# Mutating a nanobody against a Marinomonas Hpt domain-containing protein

Target, an Hpt domain-containing protein from Marinomonas: MEEQENLIFDKASFHSRMGHNVQLISIVSKEFVKEASVQLEELKAISETGNRLDISRQAHKLKGSSAEVAGNRMQNVAFSLEQSAKRPESEVSQDTLIEKVVLLEQAFLELKKEIEQNA

Starting nanobody: QVQLVESGGGLVQAGGSLRLSCAASGFTFRRYLEGWYRQAPGKEREFVAAIESGSGDTYYADSVKGRFTISRDNAKNTVYLQMNSLKPEDTAVYYCAVLPLPSDDGPALRFYWGQGTQVTVSS

Predicted structure:
């Protein structure tokens, strides 16, 4: 987990990455919100099955997507869930994974709000 | 597997021109952005230009507008970056990049990168 940055949305980094191009920022931001929303609904359904490998794979996707929009907090939560789901249940309980899925959705909603206000 | 192969880099005098190419293969994304980033020593990788696969819409960083032109040859699956009026500050490794835009069962929002080609602009 990155110790340096836990910003909800690192707007400066994202805008710089997009060359300060308003249209590119808009396209990437909107596609992220759409994709992440779908992937979170899928993750919630997967988490109810108890399939830890599928949880880890979905968390990995969300980690990558959030990184692309400089959503550092969401990225960190997704990473934590991904790594926890790779551990056996004797080390990290299924209830703990479900709690992290809730935290990930909360981090997404915070990021979405910031992106829609500031992107 | 996604494969992006850059070419056309080299050494050029300030005010000169270069044309970079990126041959793309190994994917069937329906909708994607394809383009160029660059990274100078000691700096973060920064956006240069992109073109959208379907619409052909183009996007440029402010620092290159009017000097660089991105284009695509669909028959060759190749994207070009025409770099004119080059300046020493354009010196960097230039990376081809693809960003698939999500569709129903499409891939995640994630960059794919080439290995890079060096562009050096001397004064």
């Amino acid at each position: 987990m990155e110790e340096q940055e836990n910003l909800i949305f690192d707007k400066a980094s994202f805008h710089s990455r997009m060359g300060h191009n308003v249209q590119l920022i808009s396209i990437v931001s909107k596609e992220f919100v759409k994709e992440a929303s779908v992937q979170l609904e899928e993750l919630k359904a997967i988490s109810e099955t108890g399939n830890r490998l599928d949880i880890s794979r979905q968390a990995h996707k969300l980690k990558g997507s959030s990184a692309e929009v400089a959503g550092n907090r969401m990225q960190n939560v997704a990473f934590s869930l991904e790594q926890s789901a790779k551990r056996p249940e004797s080390e990290v309980s299924q209830d703990t994974l479900i709690e992290k899925v809730v935290l990930l959705e909360q981090a997404f909603l915070e990021l979405k709000k910031e992106i829609e206000q500031n992107a | 597997q996604v494969q992006l192969v850059e070419s056309g880099g080299g050494l050029v005098q300030a005010g000169g021109s270069l044309r970079l190419s990126c041959a793309a293969s190994g994917f069937t994304f329906r909708r994607y952005l394809e383009g160029w980033y660059r990274q100078a020593p000691g700096k973060e990788r920064e956006f240069v230009a992109a073109i959208e696969s379907g619409s052909g819409d183009t996007y440029y960083a402010d620092s290159v507008k009017g000097r660089f032109t991105i284009s695509r040859d669909n028959a060759k699956n190749t994207v070009y970056l025409q770099m004119n009026s080059l300046k020493p500050e354009d010196t960097a490794v230039y990376y081809c990049a693809v960003l698939p835009l999500p569709s129903d069962d499409g891939p995640a929002l994630r960059f794919y990168w080439g290995q890079g080609t060096q562009v050096t602009v001397s004064s």

The site is mostly helical. On the target, Met18, Leu24, Ile27, Val28, Phe32 and Val69 offer nonpolar surface, alongside the acidic Glu31, Glu35 and Glu68. The nanobody meets the region around target Leu24 with CDR1, CDR2 and framework residues, while CDR3 reaches toward the glutamates.

All structures and binding outcomes here come from computation, and none has been measured. Residues are numbered sequentially along each chain, without an antibody numbering scheme. Each mutant is made from and compared with the parent, meaning the best design so far.

## CDR1 and CDR3 along the target helices

What happens when nanobody CDR3 takes both Leu101 to Phe and Phe111 to Asp?

Prediction: The mutant is expected to bind more weakly, and the parent stays. In the parent, Leu101 rests against target Ile27 and Glu31, and Phe111 against target Glu68. The mutant cannot be placed reliably, so its contacts are unknown. Aspartate might repel Glu68, or the new ring might crowd the helix, but the two effects cannot be separated.

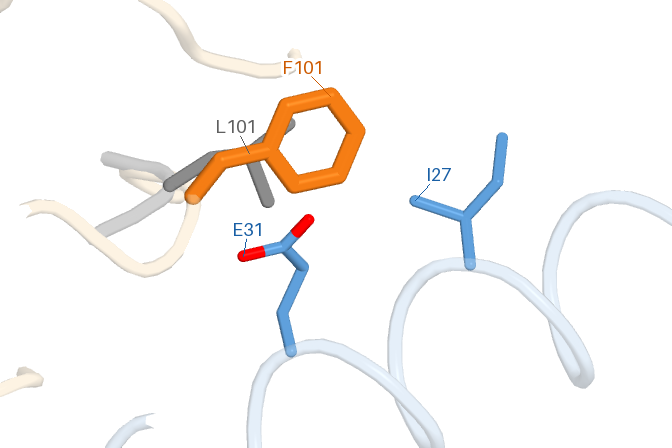
Leu101 to Phe, with the mutant laid onto the parent's pose, showing the old side chain in gray, the new one in orange and target Ile27 and Glu31 in blue. Here and below, any dashes link polar atoms that lie close in one sampled model; the description keeps to bonds found in a majority of the models.

What does Glu34 to Met do in the nanobody's CDR1?

Prediction: Computed affinity decreases sharply, and the mutant is set aside. Glu34 has no lasting contact with the target, and the methionine version yields no dependable pose. The contacts do not explain this loss.

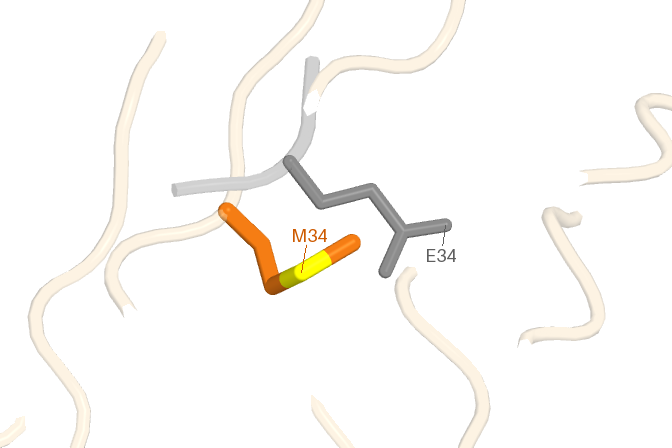
Glu34 to Met, with no target residue near enough to draw.

How does the nanobody fare with Leu33 to Lys in CDR1 and Leu101 to Met in CDR3?

Prediction: Modelled binding is greatly reduced, so neither mutation is kept. The parent's Leu33 lies against target Leu24, and its Leu101 against target Ile27 and Glu31, while the mutant's placement is uncertain. Burying a charged lysine beside a leucine is plausibly costly, though the methionine may share the blame.

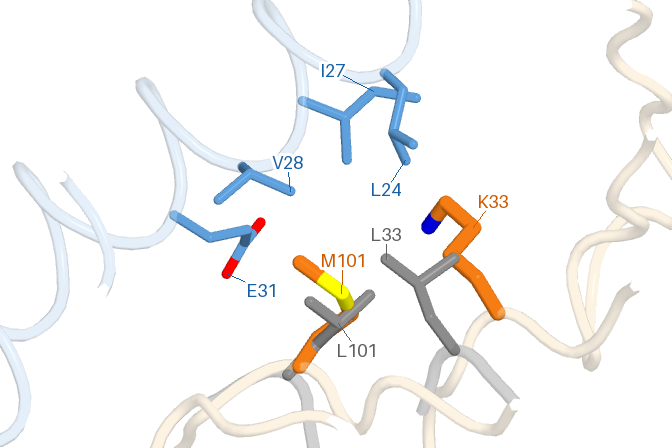
Leu33 to Lys and Leu101 to Met, beside target Leu24, Ile27, Val28 and Glu31.

What about nanobody Leu101 to Gln on its own?

Prediction: This mutant is expected to bind far more weakly and is dropped. Leucine touches target Ile27 and Glu31, whereas glutamine gives no trustworthy complex. A polar amide is probably a poor replacement for hydrocarbon against Ile27.

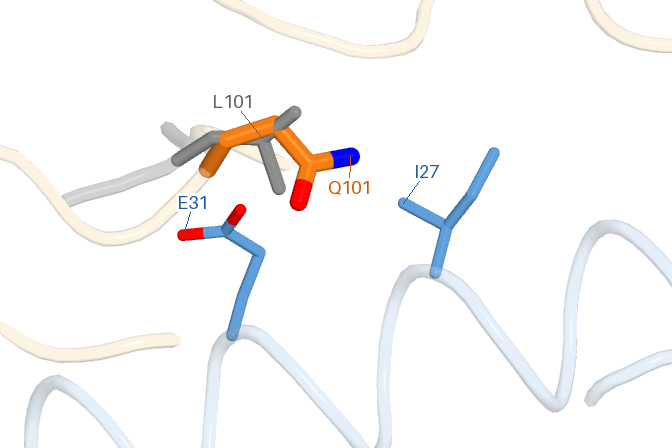
Leu101 to Gln, beside target Ile27 and Glu31.

What follows from pairing Glu34 to Met with Leu109 to Phe in the nanobody?

Prediction: Computed affinity increases, and both mutations pass into the new parent. In CDR3, Leu109 touches target Phe32 and makes backbone hydrogen bonds to target Glu35 and Ser65. Phe109 instead spreads across target Val28, Glu31, Phe32, Glu35, Ser65, Glu68 and Val69. Nanobody position 34 still has no steady partner.

Elsewhere, nanobody Glu52 gains contact with target Ile27, and nanobody Arg110 with target Glu68. Nanobody Arg31 loses its salt bridge to target Glu31, and Leu101 leaves target Ile27. Since Met34 alone fares poorly, the ring is the likelier source of the gain, perhaps by covering nonpolar residues and the carbon stems of the glutamates. Leu109 to Phe is not tested alone, however, so the mutations may cooperate.

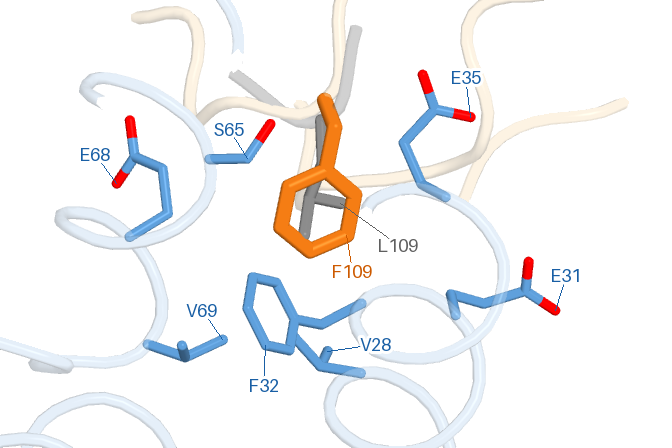
Leu109 to Phe, among target Val28, Glu31, Phe32, Glu35, Ser65, Glu68 and Val69.

## The middle of CDR3

Does nanobody Asp104 to Ser make a difference?

Prediction: Modelled binding is essentially unchanged, and Asp104 stays. Neither side chain holds a contact with the target, which may be why removing the charge matters so little.

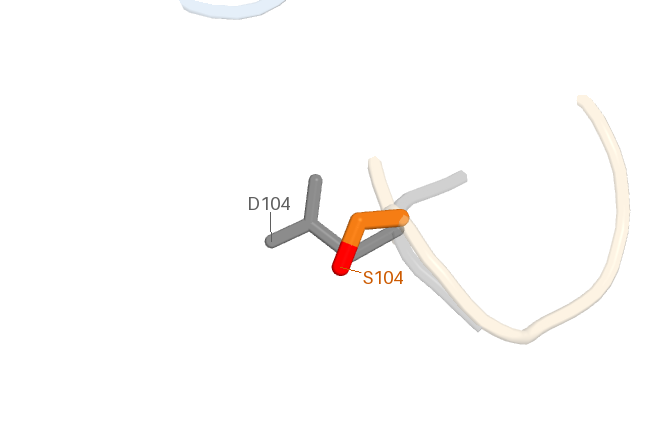
Asp104 to Ser, with no target residue within drawing range.

And nanobody Ala108 to Pro?

Prediction: Expected affinity is about the same, so the parent keeps alanine. In this parent Ala108 has no consistent target contact, and proline adds none. The loop appears to tolerate a stiffer residue here without profiting from it.

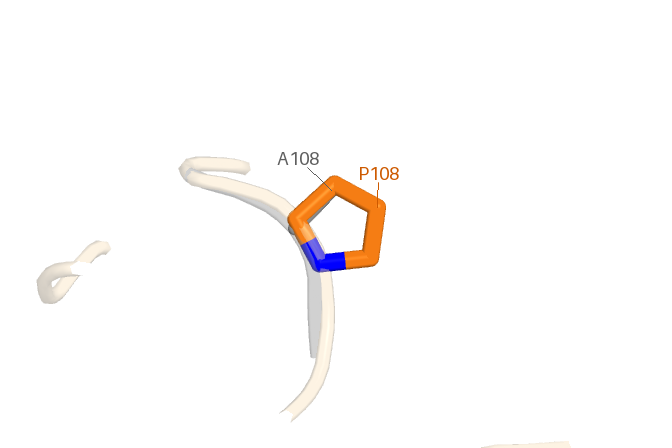
Ala108 to Pro, with no target residue close enough to show.

## CDR1 opposite target Leu24

How does nanobody Leu33 to Tyr compare with the parent?

Prediction: It is inferior by the score and is not kept. Tyrosine retains leucine's contact with target Leu24 and also reaches target Ile27, but nanobody Glu52 loses its own contact with Ile27. The larger ring may displace a neighbour, so longer reach need not mean better fit.

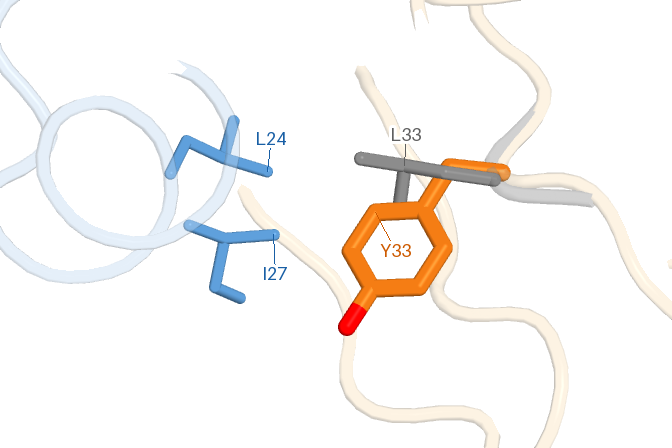
Leu33 to Tyr, next to target Leu24 and Ile27.

What is the effect of Leu33 to Ile at the same position?

Prediction: The mutant is predicted to bind more tightly and becomes the parent. Both residues sit against target Leu24, so the contacts alone do not explain the gain. Isoleucine keeps the size and nonpolar character but branches nearer the backbone, which may give a snugger fit.

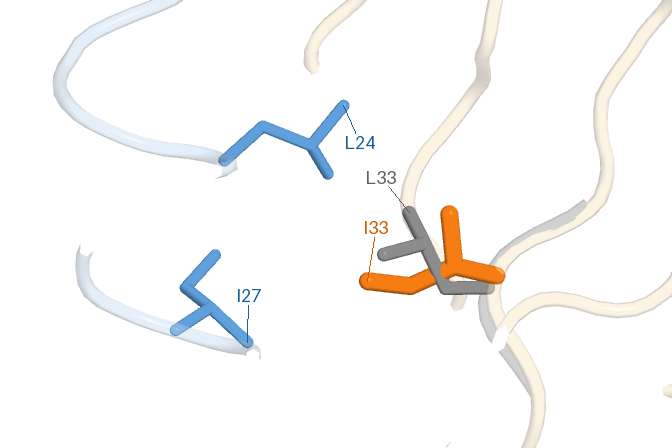
Leu33 to Ile, next to target Leu24 and Ile27.

## CDR3 around target Phe32 and Glu68

What comes of nanobody Pro100 to Leu?

Prediction: Computed affinity decreases steeply, and proline stays. Pro100 leans on target Glu68, while leucine finds no steady partner. Nanobody Tyr59 loses a hydrogen bond to target Gln23, and nanobody Leu99 leaves target Leu24. Nanobody Tyr37 gains packing against target Arg17, and nanobody Arg31 regains its salt bridge to target Glu31 but nears the like-charged target Lys34. Such scattered changes suggest that proline shapes the loop and thereby seats the whole binder.

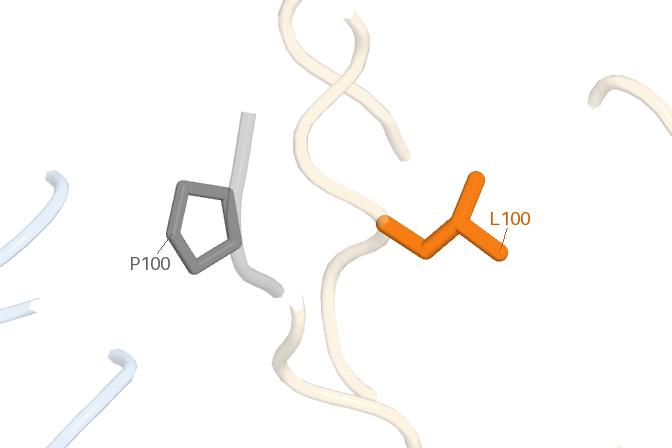
Pro100 to Leu, with the parent laid onto the mutant's pose and no target residue near enough to draw.

How does the nanobody respond to Phe109 to Ala?

Prediction: Modelled binding is severely reduced, and the mutation is discarded. The parent's ring contacts target Glu31, Phe32, Glu35, Ser65, Glu68 and Val69, but with alanine no reliable pose emerges. A methyl group presumably leaves that space unfilled, supporting the idea that Phe109 is an anchor.

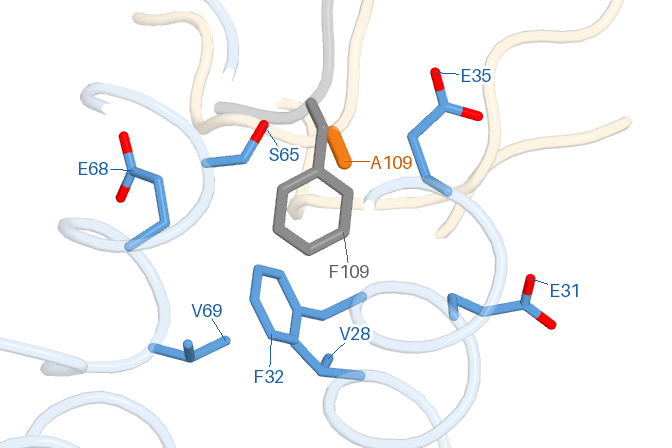
Phe109 to Ala, among target Val28, Glu31, Phe32, Glu35, Ser65, Glu68 and Val69.

And how does it respond to Phe109 to Tyr?

Prediction: It is expected to bind more weakly, so Phe109 remains. Tyrosine keeps most of the ring's contacts and adds a hydrogen bond to the backbone of target Val28, but loses target Glu35. The new bond may not repay the cost of stripping water from the hydroxyl and making room for it.

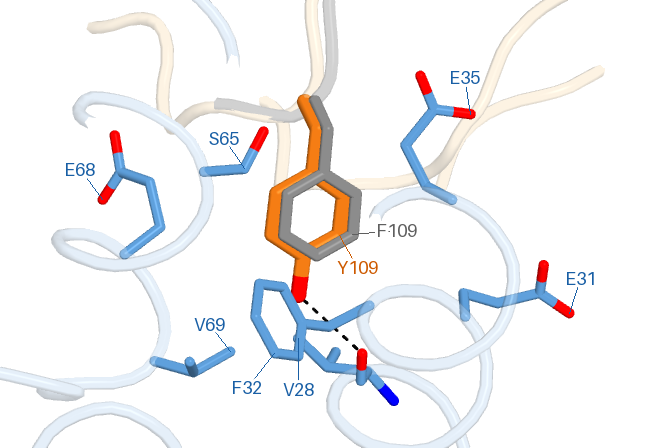
Phe109 to Tyr, among target Val28, Glu31, Phe32, Glu35, Ser65, Glu68 and Val69.

Where does nanobody Pro100 to Trp lead?

Prediction: The mutant is far inferior by the score and is left behind. Tryptophan trades proline's contact with target Glu68 for target Val28 and Glu31, and nanobody Ile33 gains target Ile27. Meanwhile nanobody Leu101 and Pro102 come away from target Glu31, and Pro102 also from target Glu35. As with leucine, a larger residue lacking proline's backbone constraint seems to disturb how CDR3 sits.

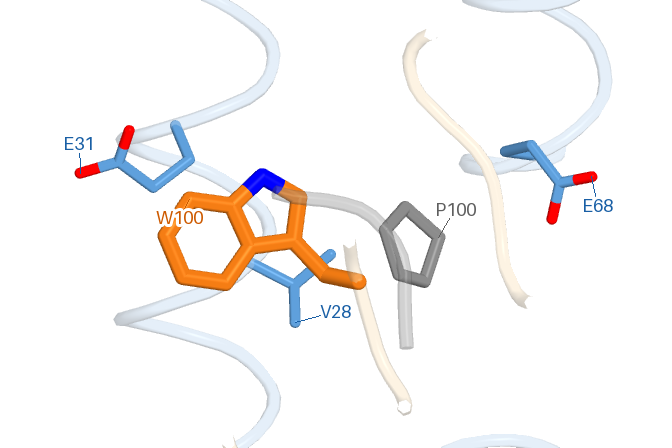
Pro100 to Trp, near target Val28, Glu31 and Glu68.

## CDR2 and CDR3 beside polar target residues

What does Asp57 to Glu do in the nanobody's CDR2?

Prediction: Computed affinity holds roughly level, and Asp57 is retained. Aspartate only grazes target Gln23, and glutamate makes no lasting contact. Nanobody Tyr59 loses its hydrogen bond to Gln23, which suggests that this bond contributes little.

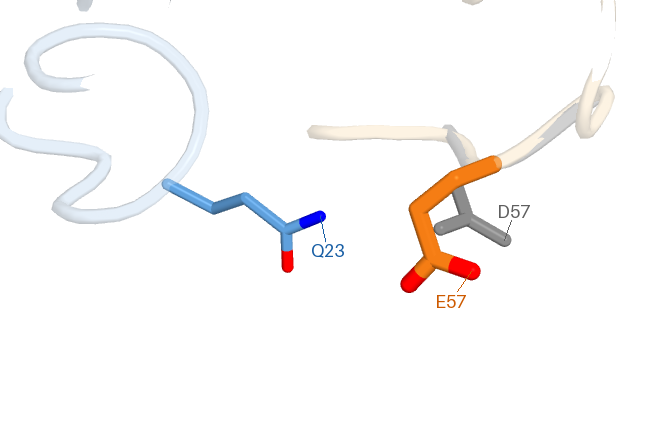
Asp57 to Glu, near target Gln23.

What happens with Pro102 to Ser in the nanobody's CDR3?

Prediction: Modelled binding is improved, and the mutation is carried forward. Proline rests against target Glu31 and Glu35. Serine hydrogen-bonds to Glu31 through its backbone, forms a hydrogen bond with Glu35, and lies against target Lys34 and Glu35. Unlike proline, it offers a backbone NH and a hydroxyl, donors that suit carboxylates. These apparently outweigh the loss of the bond from nanobody Tyr59 to target Gln23 and of packing by nanobody Pro100 and Phe111 against target Glu68.

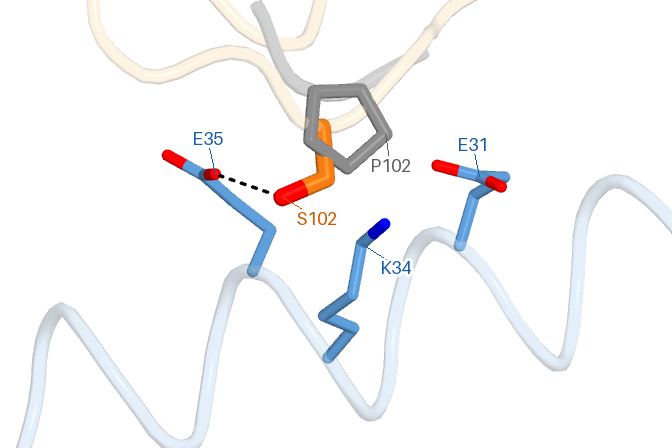
Pro102 to Ser, beside target Glu31, Lys34 and Glu35.

## The whole interface

The best design carries Leu33 to Ile, Glu34 to Met, Pro102 to Ser and Leu109 to Phe. It is predicted to bind far more tightly than the starting nanobody, and its interface is modelled with confidence.

Final nanobody: QVQLVESGGGLVQAGGSLRLSCAASGFTFRRYIMGWYRQAPGKEREFVAAIESGSGDTYYADSVKGRFTISRDNAKNTVYLQMNSLKPEDTAVYYCAVLPLSSDDGPAFRFYWGQGTQVTVSS

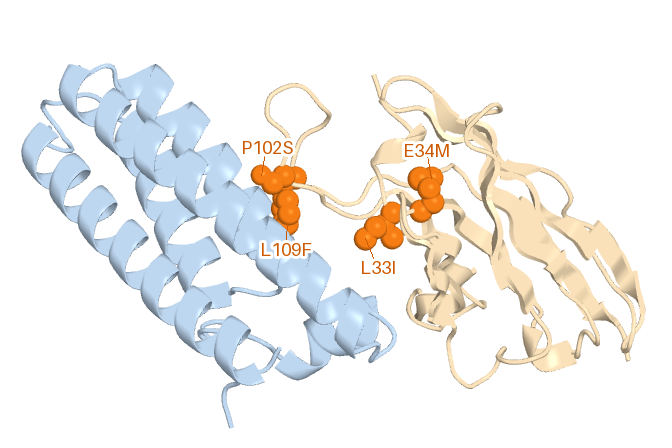
The final complex, with the target in pale blue, the nanobody in pale orange and the side chains that differ from the start as orange spheres.

What does this target want from a binder?

The predictions favor phenylalanine at nanobody position 109, against target Phe32, Val69 and their neighbours, and a small hydrogen-bond donor at 102, facing target Glu31 and Glu35. They also favor a medium-sized aliphatic residue at 33, with isoleucine the best tried against target Leu24. Proline at 100 and leucine at 101 are preferred to the replacements tried, the proline probably for loop shape, since the best design lacks its Glu68 contact. Nanobody Tyr37, Phe47, Glu52, Tyr59, Leu99 and Phe111 complete the modelled interface, though none is tested individually, and Met34 has no demonstrated benefit of its own.

The predictions disfavor shrinking nanobody residue 109 or adding a hydroxyl to its ring, as well as bulky replacements at 100, glutamine at 101 and tyrosine at 33. Charges at 33 and 111 are suspect, but appear only in double mutants. The mutations tried at 57, 104 and 108, which have little or no target contact, leave predicted binding about where it was.